The target was glutaredoxin from Paenibacillus: MTDERVNEVSKRIEIFTDSGRFGDQFTERVKGAACPRCVITVYDAHQPEALETMRAKAEAYGVTILPSVAVDGHLVDMDSLQQGTIRKGLNPC

The starting antibody Fv, with heavy (HC) and light (LC) chains each numbered sequentially, was: VH: EVQLVQSGAEVKKPGSSVKVSCKASGYTFTSHNMHWVRQAPGQGLEWIGEIFPAIDMIKYNQKFKDRATLTVDKSTSTAYMELSSLRSEDTAVYYCARGALGYLPPIMDVWGQGTLVTVSS VL: DIQMTQSPSSVSASVGDRVTITCKASQSIRDYLAWYQQKPGKSPKLLIYKANNLQSGVPSRFSDSGSGTDFTLTISSLQPEDFATYFCQQLYTSPLTFGGGTKVEIK

In silico complex, binder last:
Amino acid sequence: MTDERVNEVSKRIEIFTDSGRFGDQFTERVKGAACPRCVITVYDAHQPEALETMRAKAEAYGVTILPSVAVDGHLVDMDSLQQGTIRKGLNPC
Amino acid sequence: EVQLVQSGAEVKKPGSSVKVSCKASGYTFTSHNMHWVRQAPGQGLEWIGEIFPAIDMIKYNQKFKDRATLTVDKSTSTAYMELSSLRSEDTAVYYCARGALGYLPPIMDVWGQGTLVTVSS
Amino acid sequence: DIQMTQSPSSVSASVGDRVTITCKASQSIRDYLAWYQQKPGKSPKLLIYKANNLQSGVPSRFSDSGSGTDFTLTISSLQPEDFATYFCQQLYTSPLTFGGGTKVEIK
Repeated sequence: MTDERVNEVSKRIEIFTDSGRFGDQFTERVKGAACPRCVITVYDAHQPEALETMRAKAEAYGVTILPSVAVDGHLVDMDSLQQGTIRKGLNPC
Repeated sequence: EVQLVQSGAEVKKPGSSVKVSCKASGYTFTSHNMHWVRQAPGQGLEWIGEIFPAIDMIKYNQKFKDRATLTVDKSTSTAYMELSSLRSEDTAVYYCARGALGYLPPIMDVWGQGTLVTVSS
Repeated sequence: DIQMTQSPSSVSASVGDRVTITCKASQSIRDYLAWYQQKPGKSPKLLIYKANNLQSGVPSRFSDSGSGTDFTLTISSLQPEDFATYFCQQLYTSPLTFGGGTKVEIK
């Protein structure tokens, strides 16, 4: 199914962070760049819940640095995020 | 082998600035954060801040945010810490230290040899 | 900022002694704590973190325990190379603060 409604609604953005170390700056930049239809999940090492899920996801995706972001299960290139292409890397809609 | 090699000792006057370098080798420079820590003579350790080379993300200890500047040069795998408006109480050994991989606690697993900065009139 | 209160500030001990160093956080840091060893004129070295995760090459006589606010580093049988200053560090919230240090000296 390739109609535009399905593609535009279903981007899954997963943020890997530690708010005790990084605050909210990175998370807010990603949220600001994401389209309204994107589903955003934040894995925060500072929070006690779901740590097992965070570790499993980080290992499966190959997360080596925090903060990081994945779109539909694939890590976004951090250099492209830094060069002001965050909307392109997270281009949801 | 992973190594962090720092620039040499410096003697500075109050009110001046110092810039300490830390050249990394033996690992992918952008895969790890770099921390800066200082130790006044006979004293404990004080965290200055950390920089994430891949995205120029920086977190400062608020005590230093107005005077400290952390930067990197990815092409030479070198981190820098600059401290301005120096005072005699800034006399310390300044260390760079590599942080662990991101989903691990930010343990400092490799340290530079230290750079003595002496501030005296 | 989370204050890390380390005690004692120094201890005199003999080779073979059991040495215990404590570190107390001003608020819970869960298990986000590391211990470092520093010899005079040298950089700190990571010893152990998060309840007995020994850094490579660190002898098994080093162990740690605790969670929340109260943490202990234990050297089960002190060796000549263990005379040094030891620091705890919390890894939970920036700034990543250190304890004041404990100097382990020969008796």

All structures and effects described here were computed predictions, and none was measured in a laboratory.

The first variant put leucine in place of HC Ser31, threonine in place of HC Asp56 and methionine in place of HC Pro106, and predicted binding was reduced. In the parent, the best design so far, Ser31 grazed target Thr64 and Ile65, Asp56 grazed target Gln82, and Pro106 in CDR-H3 rested against target Arg21. The variant could not be placed reliably on the target, so the cause stayed unclear.

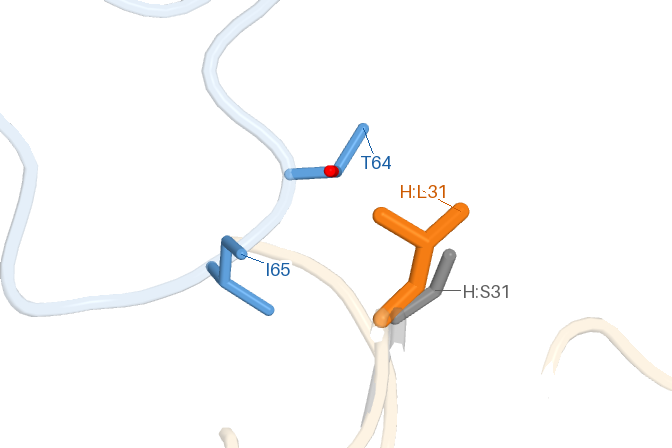
Leucine in place of HC Ser31, overlaid on the parent's pose near target Thr64 and Ile65, with the old side chain gray, the new one orange and target residues blue. Dashes in these pictures mark polar contacts in a single prediction; the discussion ignores those that don't recur across predictions.

Threonine in place of HC Tyr103, with serine in place of LC Thr93, lowered predicted affinity. Tyr103 in CDR-H3 had leaned on target Ala58, whereas Thr93 in CDR-L3 only brushed target Gly20 and His46. Losing the aromatic surface was the likelier cost, though no dependable pose emerged to support this.

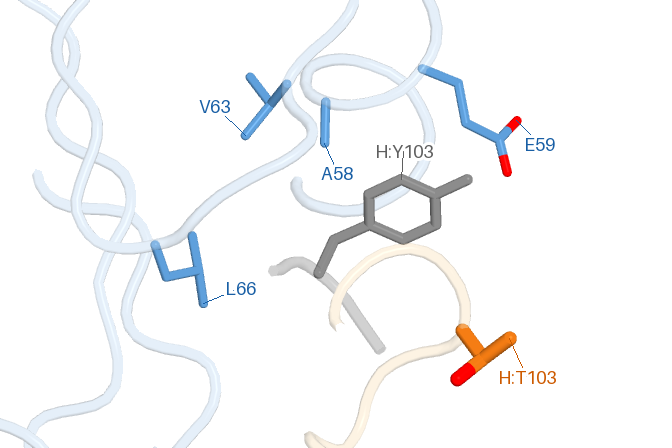
Threonine in place of HC Tyr103, overlaid on the parent's pose beside target Ala58, Glu59, Val63 and Leu66.

With valine in place of HC Ile55, arginine in place of HC Tyr103 and aspartate in place of LC Ser94, predicted affinity decreased. Ile55 in CDR-H2 had nestled against target Phe26, Pro67 and Met78, and Ser94 had hydrogen-bonded to the target backbone at Gly20 and Arg21. The new arrangement was uncertain, but trimming a hydrophobic contact or adding charges without partners could each have contributed.

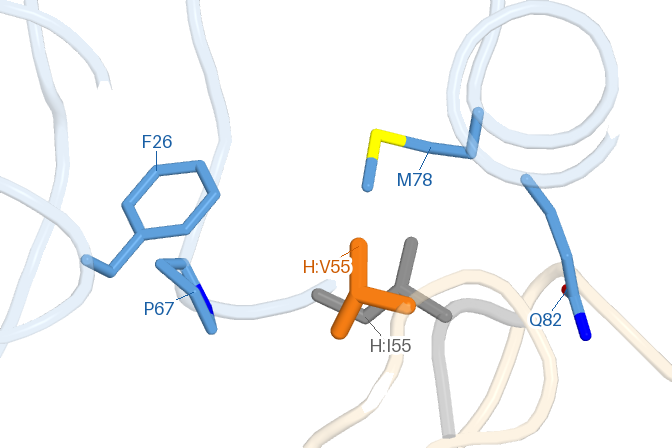
Valine in place of HC Ile55, with target Phe26, Pro67, Met78 and Gln82.

Tryptophan in place of HC Pro106 and aspartate in place of LC Tyr92 were together expected to hurt. Tyr92 in CDR-L3 had lain against target His46 and hydrogen-bonded to it through its own backbone. Aspartate offers much less packing surface, and tryptophan may have crowded target Arg21, but the modelled complex was too uncertain to tell.

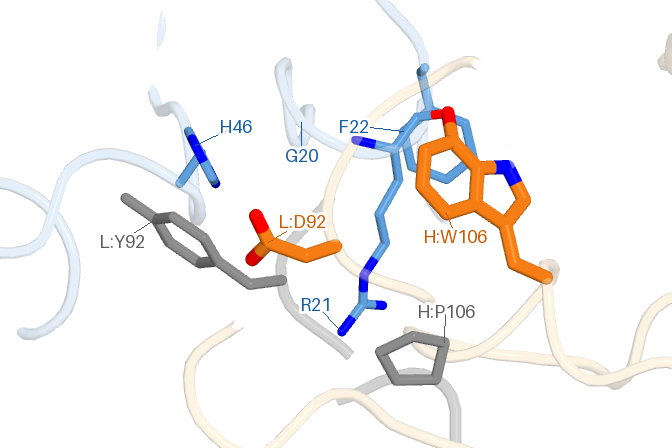
Aspartate in place of LC Tyr92 and tryptophan in place of HC Pro106, near target Arg21, Phe22 and His46.

With asparagine in place of HC Ala54, predicted binding was essentially unchanged, and the parent was kept. This CDR-H2 alanine had skimmed target Ile65, Met78, Asp79 and Gln82. Asparagine stayed loosely beside all but Ile65, while HC Leu101 lost its contact with target Thr64. The amide apparently fitted without finding a useful hydrogen-bond partner.

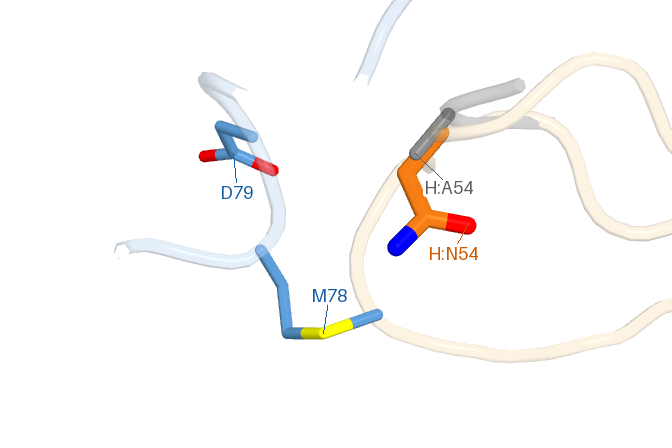
Asparagine in place of HC Ala54 near target Met78 and Asp79, with the parent overlaid on the variant's pose.

Tyrosine in place of HC Glu50 reduced predicted binding. The glutamate, in CDR-H2, had formed a salt bridge with target Arg21. No trustworthy pose was obtained, but a neutral ring cannot supply a carboxylate's negative charge, which suggested that the ion pair mattered.

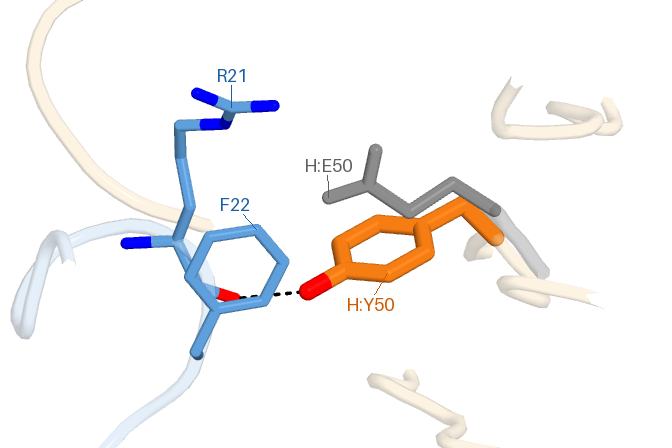
Tyrosine in place of HC Glu50, beside target Arg21 and Phe22.

When tyrosine in place of HC Glu50 was combined with serine in place of HC Leu101 and phenylalanine in place of HC Tyr103, predicted affinity was again lower than the parent's. Besides removing the charge, this shortened the side chain that had met target Thr64 and took the hydroxyl off the ring beside target Ala58. The new contacts were unresolved, and the Glu50 substitution alone could have explained the loss.

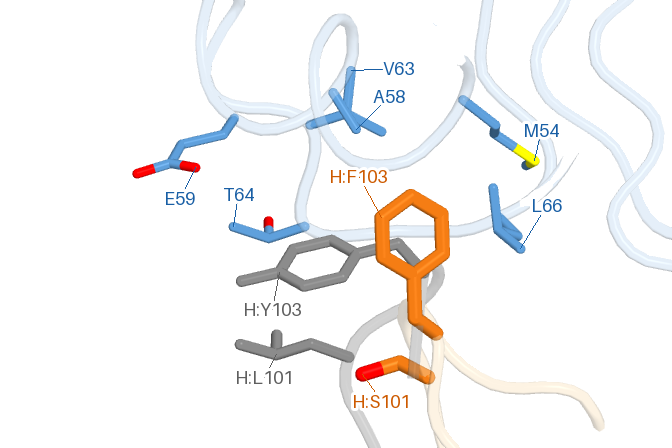
Phenylalanine in place of HC Tyr103 and serine in place of HC Leu101, near target Ala58, Val63, Thr64 and Leu66.

Threonine in place of HC Glu50 was also expected to hurt. Small and uncharged, it could not reproduce the salt bridge to target Arg21, and the binder's position became uncertain. Since both a large and a small neutral residue fared poorly, lost charge seemed a better explanation than crowding.

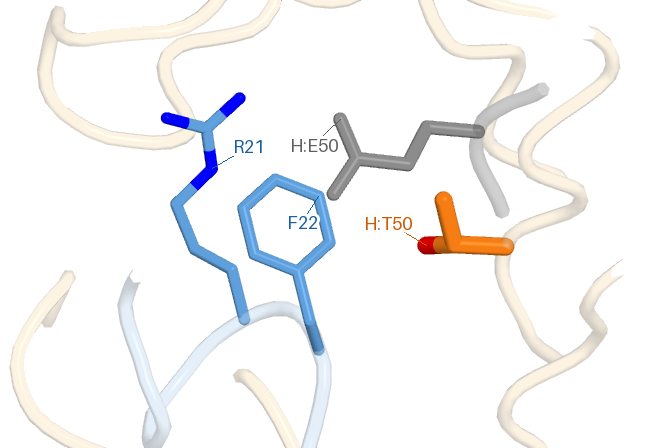
Threonine in place of HC Glu50, beside target Arg21 and Phe22.

Phenylalanine in place of HC Asn33, paired with tyrosine in place of HC Gly102, decreased predicted affinity. Asn33 in CDR-H1 had sat just within reach of target Arg21, Phe22 and Leu66, while Gly102 in CDR-H3 shared a backbone-to-backbone hydrogen bond with target Thr64. Bulky rings may have obstructed this close approach, although no reliable structure showed it.

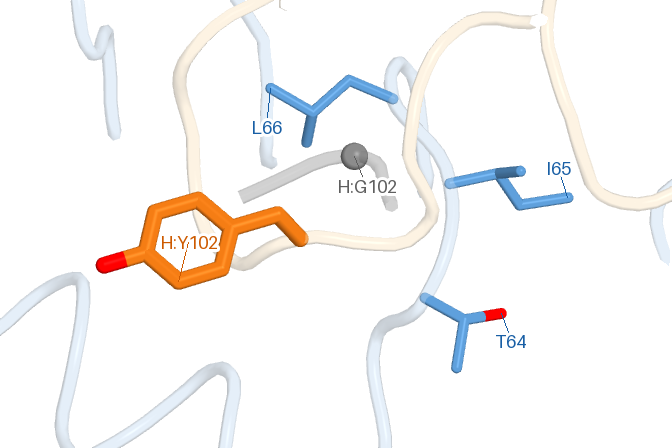
Tyrosine in place of HC Gly102, overlaid on the parent's pose by target Thr64, Ile65 and Leu66.

Glycine in place of LC Tyr32 left predicted binding about unchanged. The CDR-L1 tyrosine had hydrogen-bonded to the backbone of target Ala45, whereas glycine made no lasting contact. That bond seemed to contribute little, and the substitution was not kept.

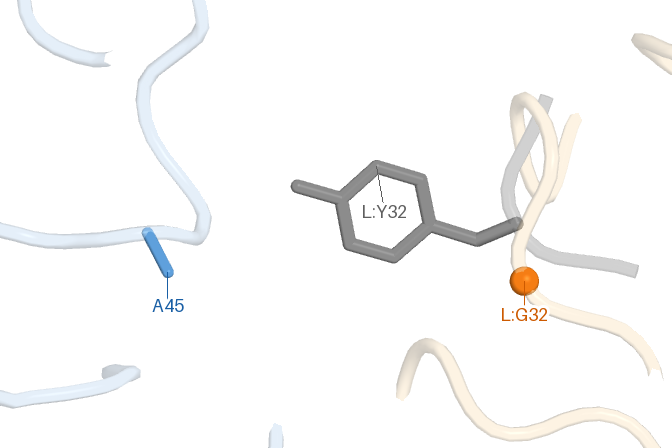
Glycine in place of LC Tyr32, near target Ala45.

Threonine in place of HC Ile55, tyrosine in place of HC Gly102 and threonine in place of LC Ser94 together reduced predicted binding. These put a polar group where isoleucine had met target Phe26, Pro67 and Met78, and enlarged residues that had bonded to the target backbone. No credible pose emerged, and their effects could not be separated. Tyrosine at HC 102 had now appeared twice with lower predicted affinity, but never alone.

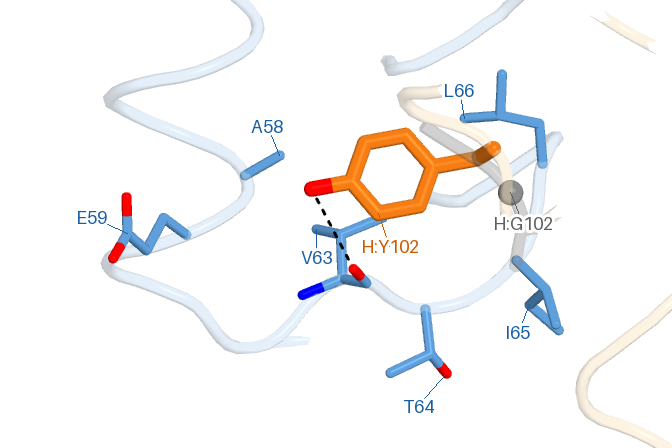
Tyrosine in place of HC Gly102, among target Ala58, Val63, Thr64, Ile65 and Leu66.

Tyrosine in place of HC Glu50 with methionine in place of HC Ala54 gave lower predicted affinity. Methionine might have extended toward target Ile65 and Met78, but its placement was undetermined, and it apparently did not make up for losing the partner of target Arg21.

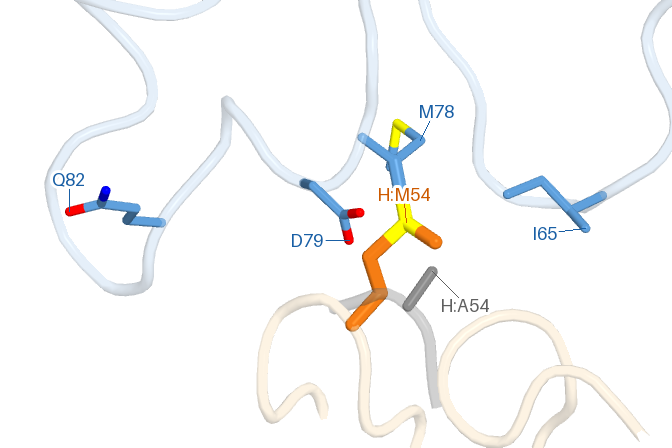
Methionine in place of HC Ala54, with target Ile65, Met78, Asp79 and Gln82.

With tyrosine in place of HC Phe52, predicted affinity increased greatly, and this variant became the parent. The CDR-H2 phenylalanine had rested on target Pro67. Tyrosine kept that contact, reached target Ile65 and hydrogen-bonded to the Pro67 backbone. The added hydroxyl probably anchored an already well-placed ring.

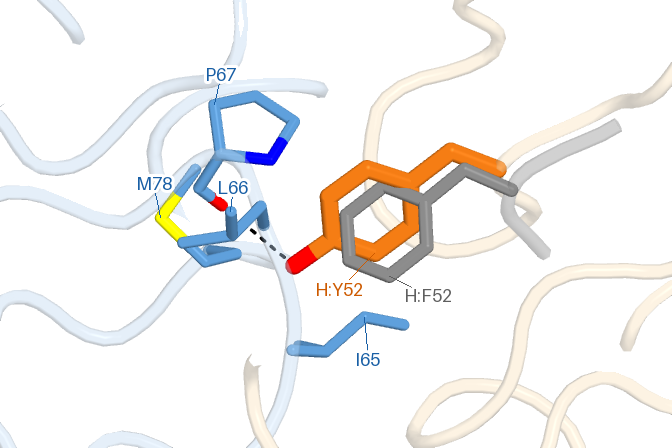
Tyrosine in place of HC Phe52, with target Ile65, Leu66, Pro67 and Met78.

Asparagine in place of HC Asp56, leucine in place of HC Met57 and tyrosine in place of LC Arg30 improved predicted binding, and all were carried forward. Position 56 still only grazed target Gln82. Leu57 retained methionine's contacts with target Phe22 and Pro67, but not Phe26. Tyr30 traded arginine's hydrogen bonds to the target backbone at Ala45 and His46 for packing against target Pro48. HC Glu50 also gained contact with target Phe22, and LC Tyr32 with target Leu51. Better nonpolar fit was plausible, but no single substitution could be credited.

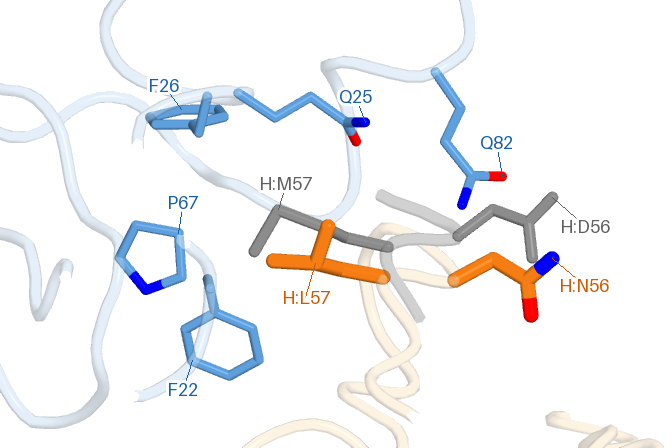
Leucine in place of HC Met57 and asparagine in place of HC Asp56, near target Phe22, Phe26, Pro67 and Gln82.

Valine in place of HC Tyr52, valine in place of LC Tyr32 and isoleucine in place of LC Tyr92 sharply reduced predicted binding, so the parent stayed. Val52 touched target Pro67 but lost the hydrogen bond and the contacts with target Ile65 and Leu66. Val32 let go of target Ala45 and Leu51, and Ile92 merely brushed target His46, which tyrosine had held by packing and hydrogen bonds. New contacts from HC Asn33 and Leu104 apparently could not offset the missing rings and hydroxyls.

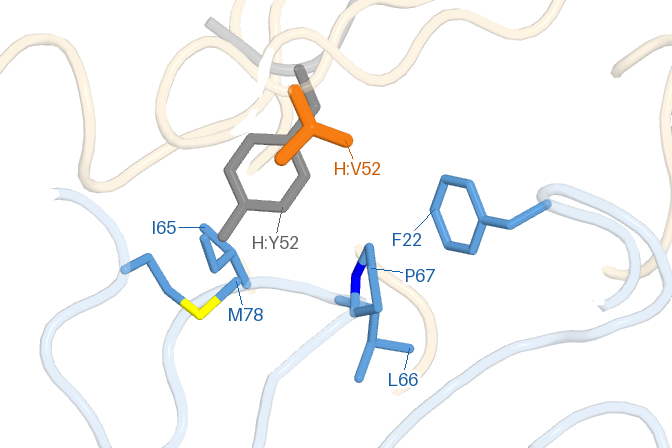
Valine in place of HC Tyr52, with target Phe22, Ile65, Leu66, Pro67 and Met78.

Leucine in place of HC Pro105 and threonine in place of HC Pro106 gave higher predicted affinity, and both were kept. Position 105 still made no lasting contact, and Thr106 lay against target Arg21 as proline had. Elsewhere in CDR-H3, Leu101 gained target Ile65 and Leu66, and Leu104 gained target Met54, while Gly102 lost its bond to target Thr64 and Tyr103 left target Ala58 and Leu66. Removing the rigid prolines may have let the loop settle its leucines onto the target.

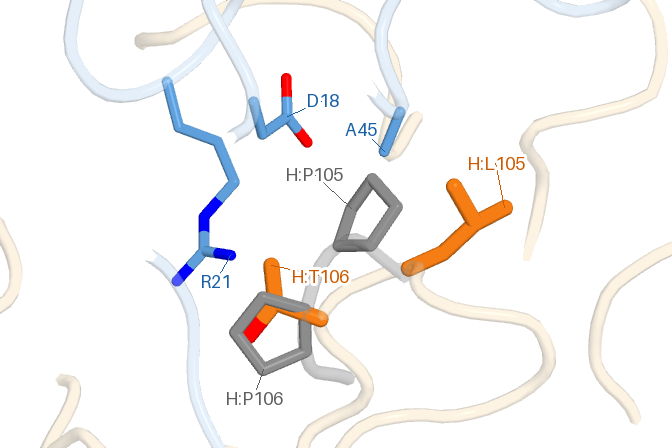
Threonine in place of HC Pro106 and leucine in place of HC Pro105, near target Asp18, Arg21 and Ala45.

This was the best design overall, with far higher predicted affinity than the start: VH: EVQLVQSGAEVKKPGSSVKVSCKASGYTFTSHNMHWVRQAPGQGLEWIGEIYPAINLIKYNQKFKDRATLTVDKSTSTAYMELSSLRSEDTAVYYCARGALGYLLTIMDVWGQGTLVTVSS VL: DIQMTQSPSSVSASVGDRVTITCKASQSIYDYLAWYQQKPGKSPKLLIYKANNLQSGVPSRFSDSGSGTDFTLTISSLQPEDFATYFCQQLYTSPLTFGGGTKVEIK

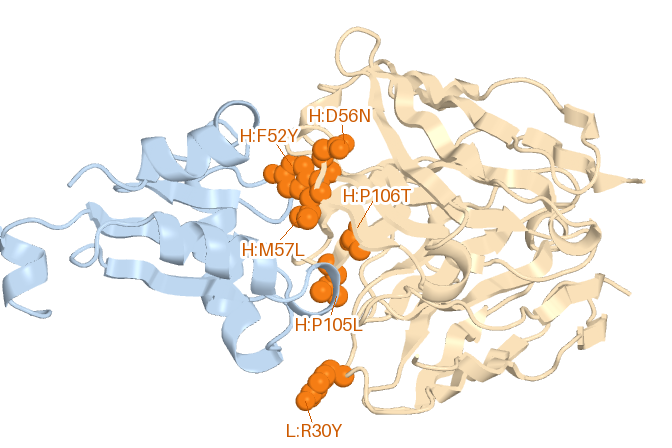
The whole final complex, with the target pale blue, the binder pale orange and side chains that differ from the start as orange spheres.

The predictions favored a negative charge at HC 50 for target Arg21, and tyrosine at HC 52 to cover target Ile65 through Pro67 and bond to the Pro67 backbone. Single substitutions supported both. With less direct evidence, they favored aliphatic side chains at HC 55 and 57 for the target patch around Phe22, Phe26 and Met78, and leucines at HC 101 and 104 for target Val63 through Leu66 and the helix around Met54. On the light chain, the preferred design had Tyr30 on target Pro48, Tyr92 on target His46 and Ser94 bonded to the backbone of target Gly20. Neutralizing HC Glu50 or stripping several interface tyrosines together was expected to hurt, and bulky residues at HC 102 or 106 appeared only in combinations with lower predicted affinity.